# Varying a minibinder against a Bacillus YopX domain protein

The target was a YopX protein domain-containing protein from Bacillus.

Target sequence: MNAAYRVWDGEQMHYWDDEGLRLFIDGSKWMLYSARSGEMIFEITNCKNKNAALMWGTGFTCKGKETFREDIVKYGIKQHIGVICYDKNQAKYKVVPLEMYHANAGGGGWTGFTLSRSTPIEVIGDVYKNPELLEVSE

Starting binder sequence: GLEEEKEVLEEMKNYVKDKVPDVKDLSEEEKFSYHMEIMHNFMLIAAGNATSYKGVPVDLKEVKKQLKELEKIYFSEDPDKILDFLKKVFN

Every structure and outcome here reflects how a prediction model saw the interface, and none was measured in a lab.

## Helix 3 and the middle of helix 2

The first candidate, E71W in the binder's helix 3, left computed binding about the same. The glutamate had only grazed the target's Q90, K92 and K94, so there may have been little contact to lose, although the tryptophan variant could not be placed reliably. The starting design remained the running best.

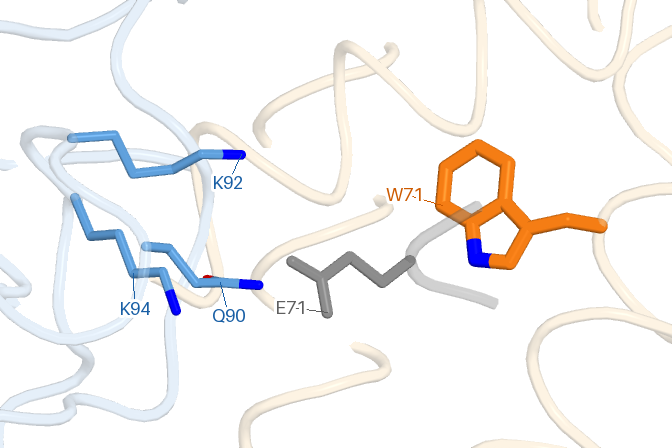
E71W overlaid on the earlier pose near target Q90, K92 and K94, with the old side chain gray, the new one orange and target residues blue. The close-ups each come from a single predicted structure, whose polar contacts are dashed; a bond that most other predictions lack is treated as absent in the text.

E37Q, in helix 2, was predicted to impair binding. The glutamate had hydrogen-bonded to the target's H80 and to the backbone of its I77 and K78, while resting against these residues. Glutamine has a similar shape but no charge, which suggests that the charge mattered, though this candidate gave no dependable pose to inspect.

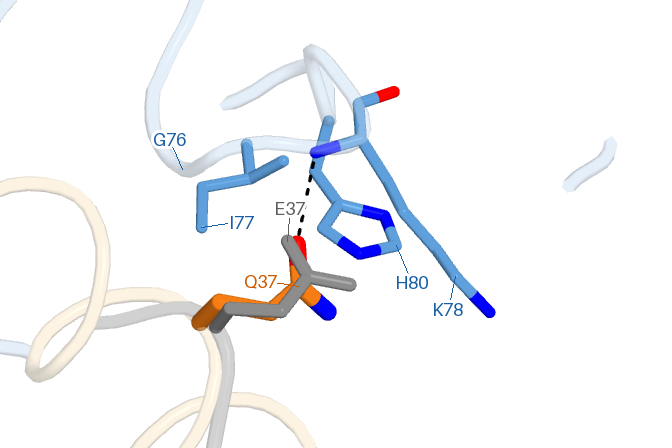
E37Q beside target G76, I77, K78 and H80.

One turn earlier in the helix, S33Y was expected to hurt. The small serine had just brushed the target's G76, I77 and P120. A tyrosine ring may be too bulky for that space, but its placement was uncertain.

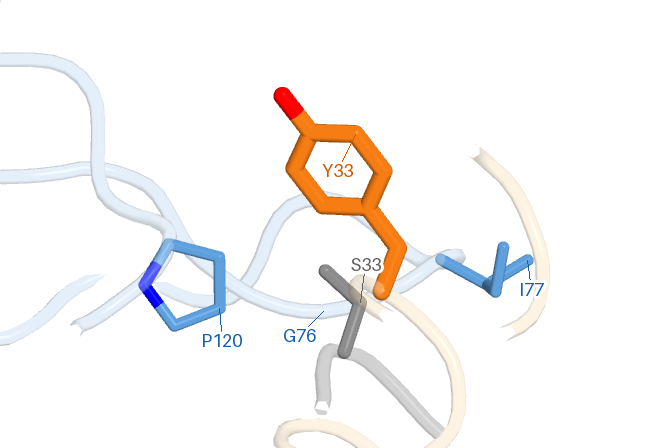
S33Y with target G76, I77 and P120.

Computed binding went down with H40V, also in helix 2. The histidine had lain against the target's Y75 and H80 and hydrogen-bonded to both. No trustworthy pose emerged, but a valine side chain cannot form those bonds, a likely reason for the decline.

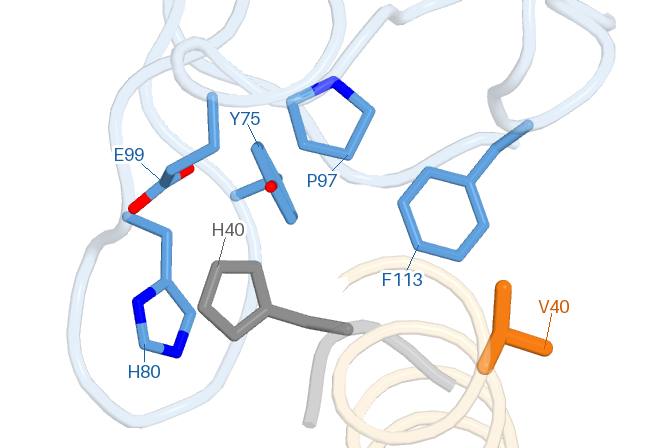
H40V overlaid on the earlier pose, among target Y75, H80, P97, E99 and F113.

F75D, in helix 3, was predicted to stabilize the complex greatly. Phenylalanine had simply leaned on the target's T114, whereas aspartate formed a hydrogen bond with it. Threonine carries a hydroxyl, so a small polar partner plausibly suits this loop better than a large hydrophobic ring. Elsewhere, the binder's Y15 gained contact with the target's K78. This candidate became the running best, and later ones all carried D75.

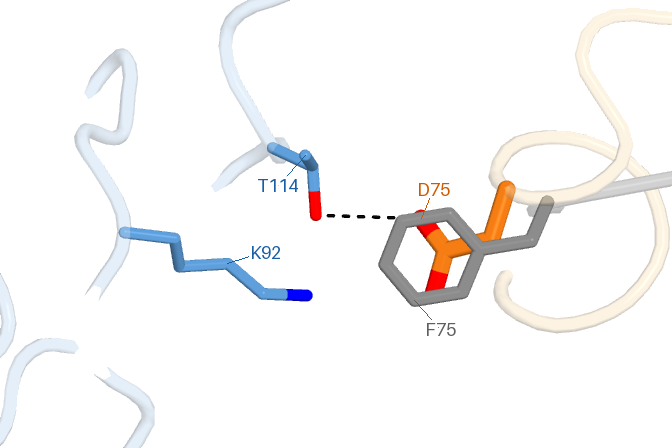
F75D near target K92 and T114.

## Facing the target's loops at I77 and S118

The replacement Y34L, in helix 2, was predicted to be harmless but brought no gain, and it was not kept. Leucine sat against the target's I77 just as tyrosine had. That contact seems to need hydrophobic surface more than a ring or a hydroxyl.

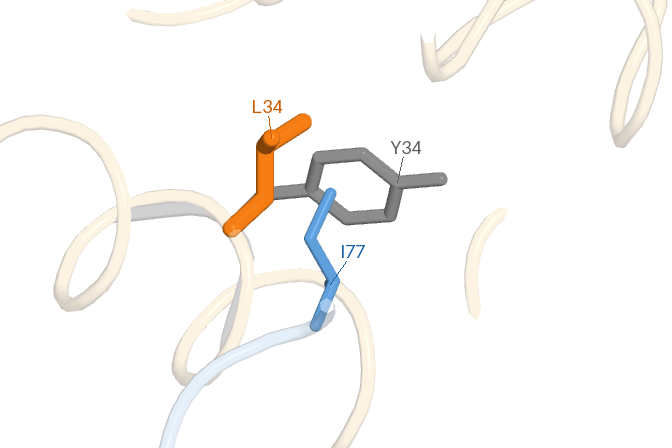
Y34L next to target I77.

With E37R, computed binding fell steeply. Arginine put a long, positive hydrogen-bond donor where glutamate had bonded to the target's H80 and the backbone of its I77 and K78. It might also be repelled by that lysine, though the modelled pose was too uncertain to tell.

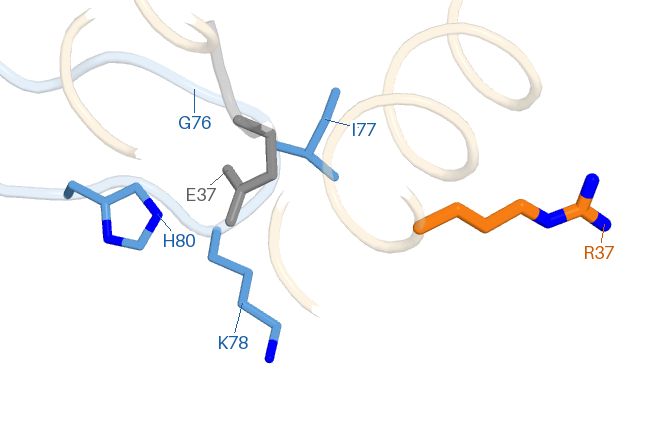
E37R overlaid on the earlier pose, with target G76, I77, K78 and H80.

E77S, in the binder loop following helix 3, was expected to hurt badly. The glutamate had touched and hydrogen-bonded to the target's S116 and S118, while serine, probably too short to reach, held no lasting contact. The binder also lost Y15's contact with target K78 and Y74's hydrogen bond to target T119, so the effect extended beyond the loop.

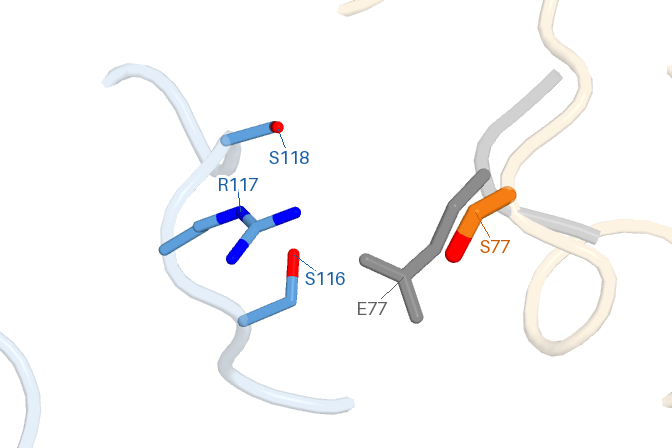
E77S alongside target S116, R117 and S118.

Back in helix 2, E37I was predicted to destabilize the complex severely. Isoleucine still touched the target's K78 but made none of glutamate's hydrogen bonds. Binder residues F32, M36 and E77 also lost their packing against target P120, T119 and S118, respectively. A new hydrogen bond from binder S33 to the target's I77 backbone and a salt bridge from binder D75 to target K92 apparently could not compensate.

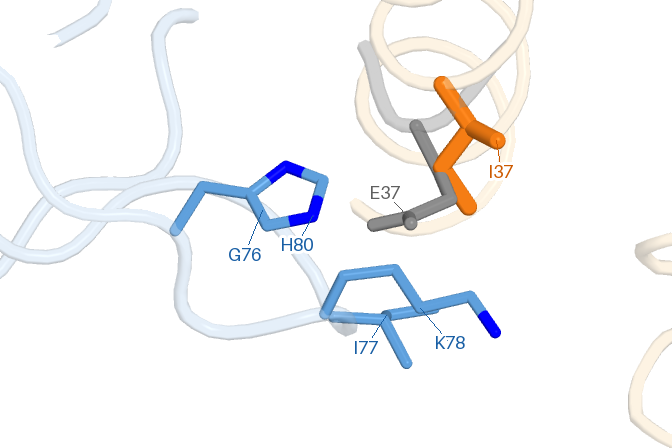
E37I beside target G76, I77, K78 and H80.

## Around the target's M100 and Y75

N49H, in the loop after helix 2, made no real difference to computed binding. Asparagine had no persistent partner, whereas histidine settled against the target's E99 and M100, and binder Y15 gained a backbone hydrogen bond with target K78. Added contacts need not improve a prediction, and the running best kept N49.

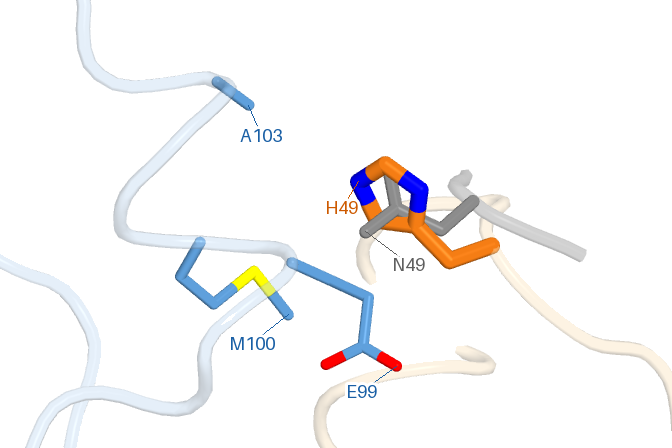
N49H with target E99, M100 and A103.

The candidate carrying H40I was predicted to be very harmful to binding. Like valine, isoleucine is branched and nonpolar, with no way to reproduce histidine's hydrogen bonds to the target's Y75 and H80. That explanation remains an inference, since the complex could not be modelled with confidence.

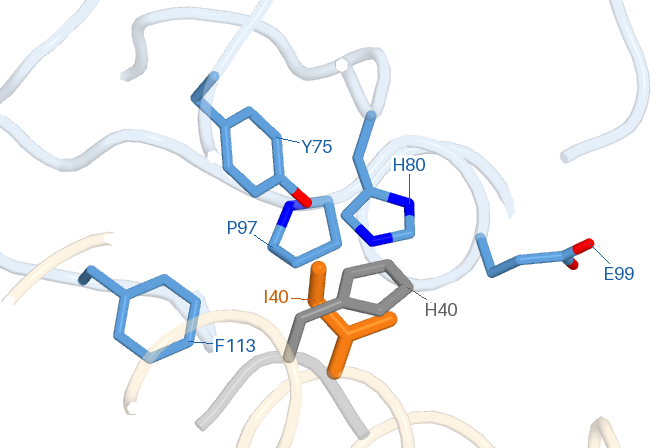
H40I overlaid on the earlier pose, among target Y75, H80, P97, E99 and F113.

## Helix 1 and the margins of the interface

Computed binding went up with E5N, in helix 1. Neither glutamate nor asparagine made sustained contact with the target. Farther along the helix, Y15 gained a backbone hydrogen bond with target K78, and V16 came to rest on target I77. An indirect shift of helix 1 is possible, but the contacts do not show how. This candidate became the running best, carrying N5 forward with D75.

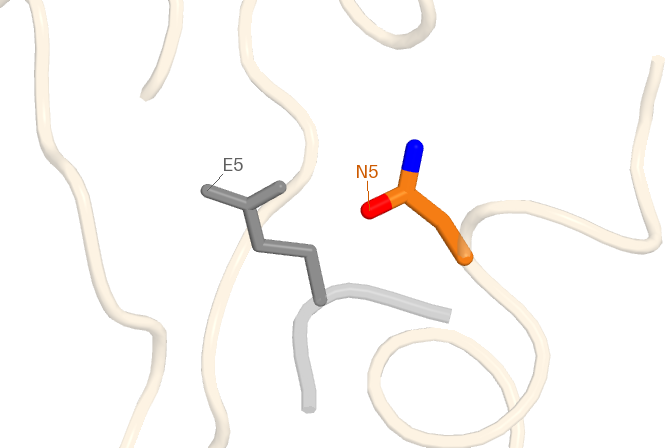
E5N with the old binder overlaid on the new pose and no target residue near enough to draw.

V16W, in the same helix, was predicted to be neutral. Valine had touched the target's I77 and K78, while tryptophan touched only K78. The larger ring may have made up for the lost contact, but it offered no advantage and was not retained.

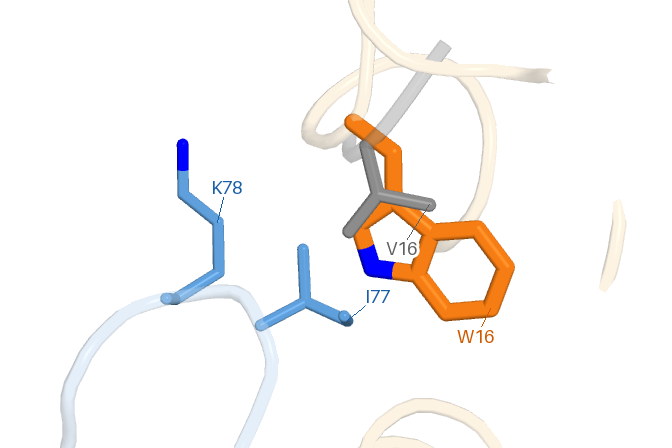
V16W near target I77 and K78.

In helix 3, E71A was predicted to impair binding sharply. The contacts do not explain this: E71 had no regular target partner in the running best, and the alanine variant had no reliable pose. Tryptophan had been tolerated here in the starting design, so a simple need for negative charge seems unlikely.

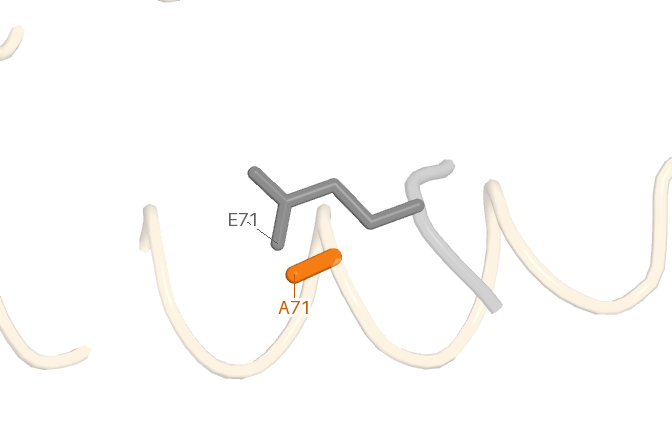
E71A, with no target residue close enough to show.

## Along the binding face of helix 2

H40V returned, now alongside E5N/F75D, and computed binding dropped a long way. Valine nestled against the target's Y75, P97 and F113, but the hydrogen bonds to its Y75 and H80 were gone. Binder Y15 lost its hold on target K78, as did V16 on target I77. Binder S33 gained contact with target G76, and E37 formed a salt bridge with target K78, yet these gains seemed a poor exchange for histidine's bonds.

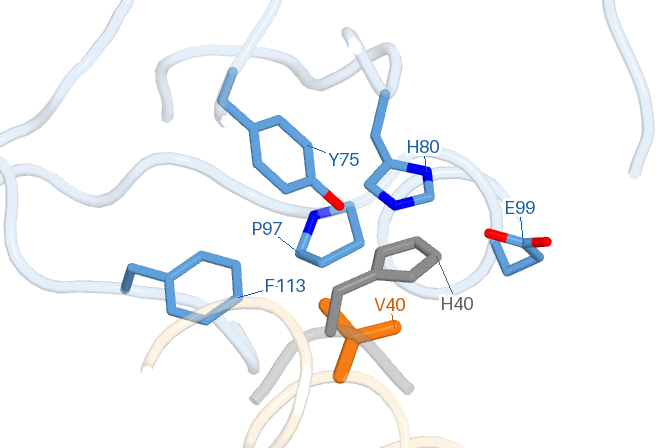
H40V among target Y75, H80, P97, E99 and F113.

F32G, near the start of helix 2, was expected to hurt a great deal. The phenylalanine ring had covered the target's S118 and P120. Glycine scarcely reached that proline, and binder E29 lost contact with it too. Removing the ring probably left a gap, and glycine's flexibility may also have loosened the helix.

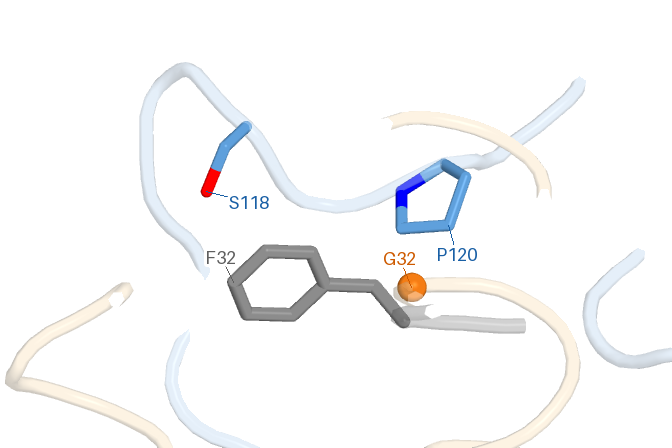
F32G with target S118 and P120.

## What the target wants across the interface

The best design overall was E5N/F75D, with a confidently modelled interface and far better predicted binding than the start.

Final binder sequence: GLEENKEVLEEMKNYVKDKVPDVKDLSEEEKFSYHMEIMHNFMLIAAGNATSYKGVPVDLKEVKKQLKELEKIYDSEDPDKILDFLKKVFN

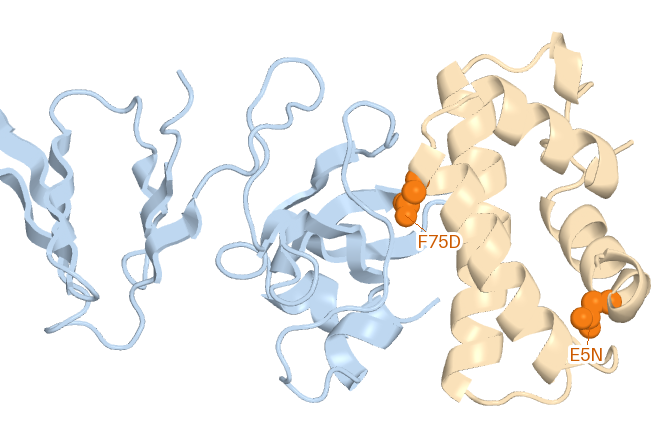
The whole final complex, with the target pale blue, the binder pale orange and the side chains changed by E5N/F75D as orange spheres.

The predictions favor polar anchors in the binder's helix 2: glutamate at 37 for the target's H80 and its I77 and K78 backbone, and histidine at 40 for its Y75 and H80. Around these they favor hydrophobic packing, with a large side chain like phenylalanine at 32 against target P120, and tyrosine or leucine at 34 against target I77. Binder M36, M39, M43 and Y74 gathered around target F113, although none was varied.

Along the target's loop from T114 to S118, the predictions favor hydrogen-bonding partners: aspartate over phenylalanine at binder position 75, and glutamate over serine at 77. They also prefer asparagine at 5, for unclear reasons. The replacements to avoid are those that remove the polar anchors, add bulk at 33, strip the side chain from 32 or put alanine at 71.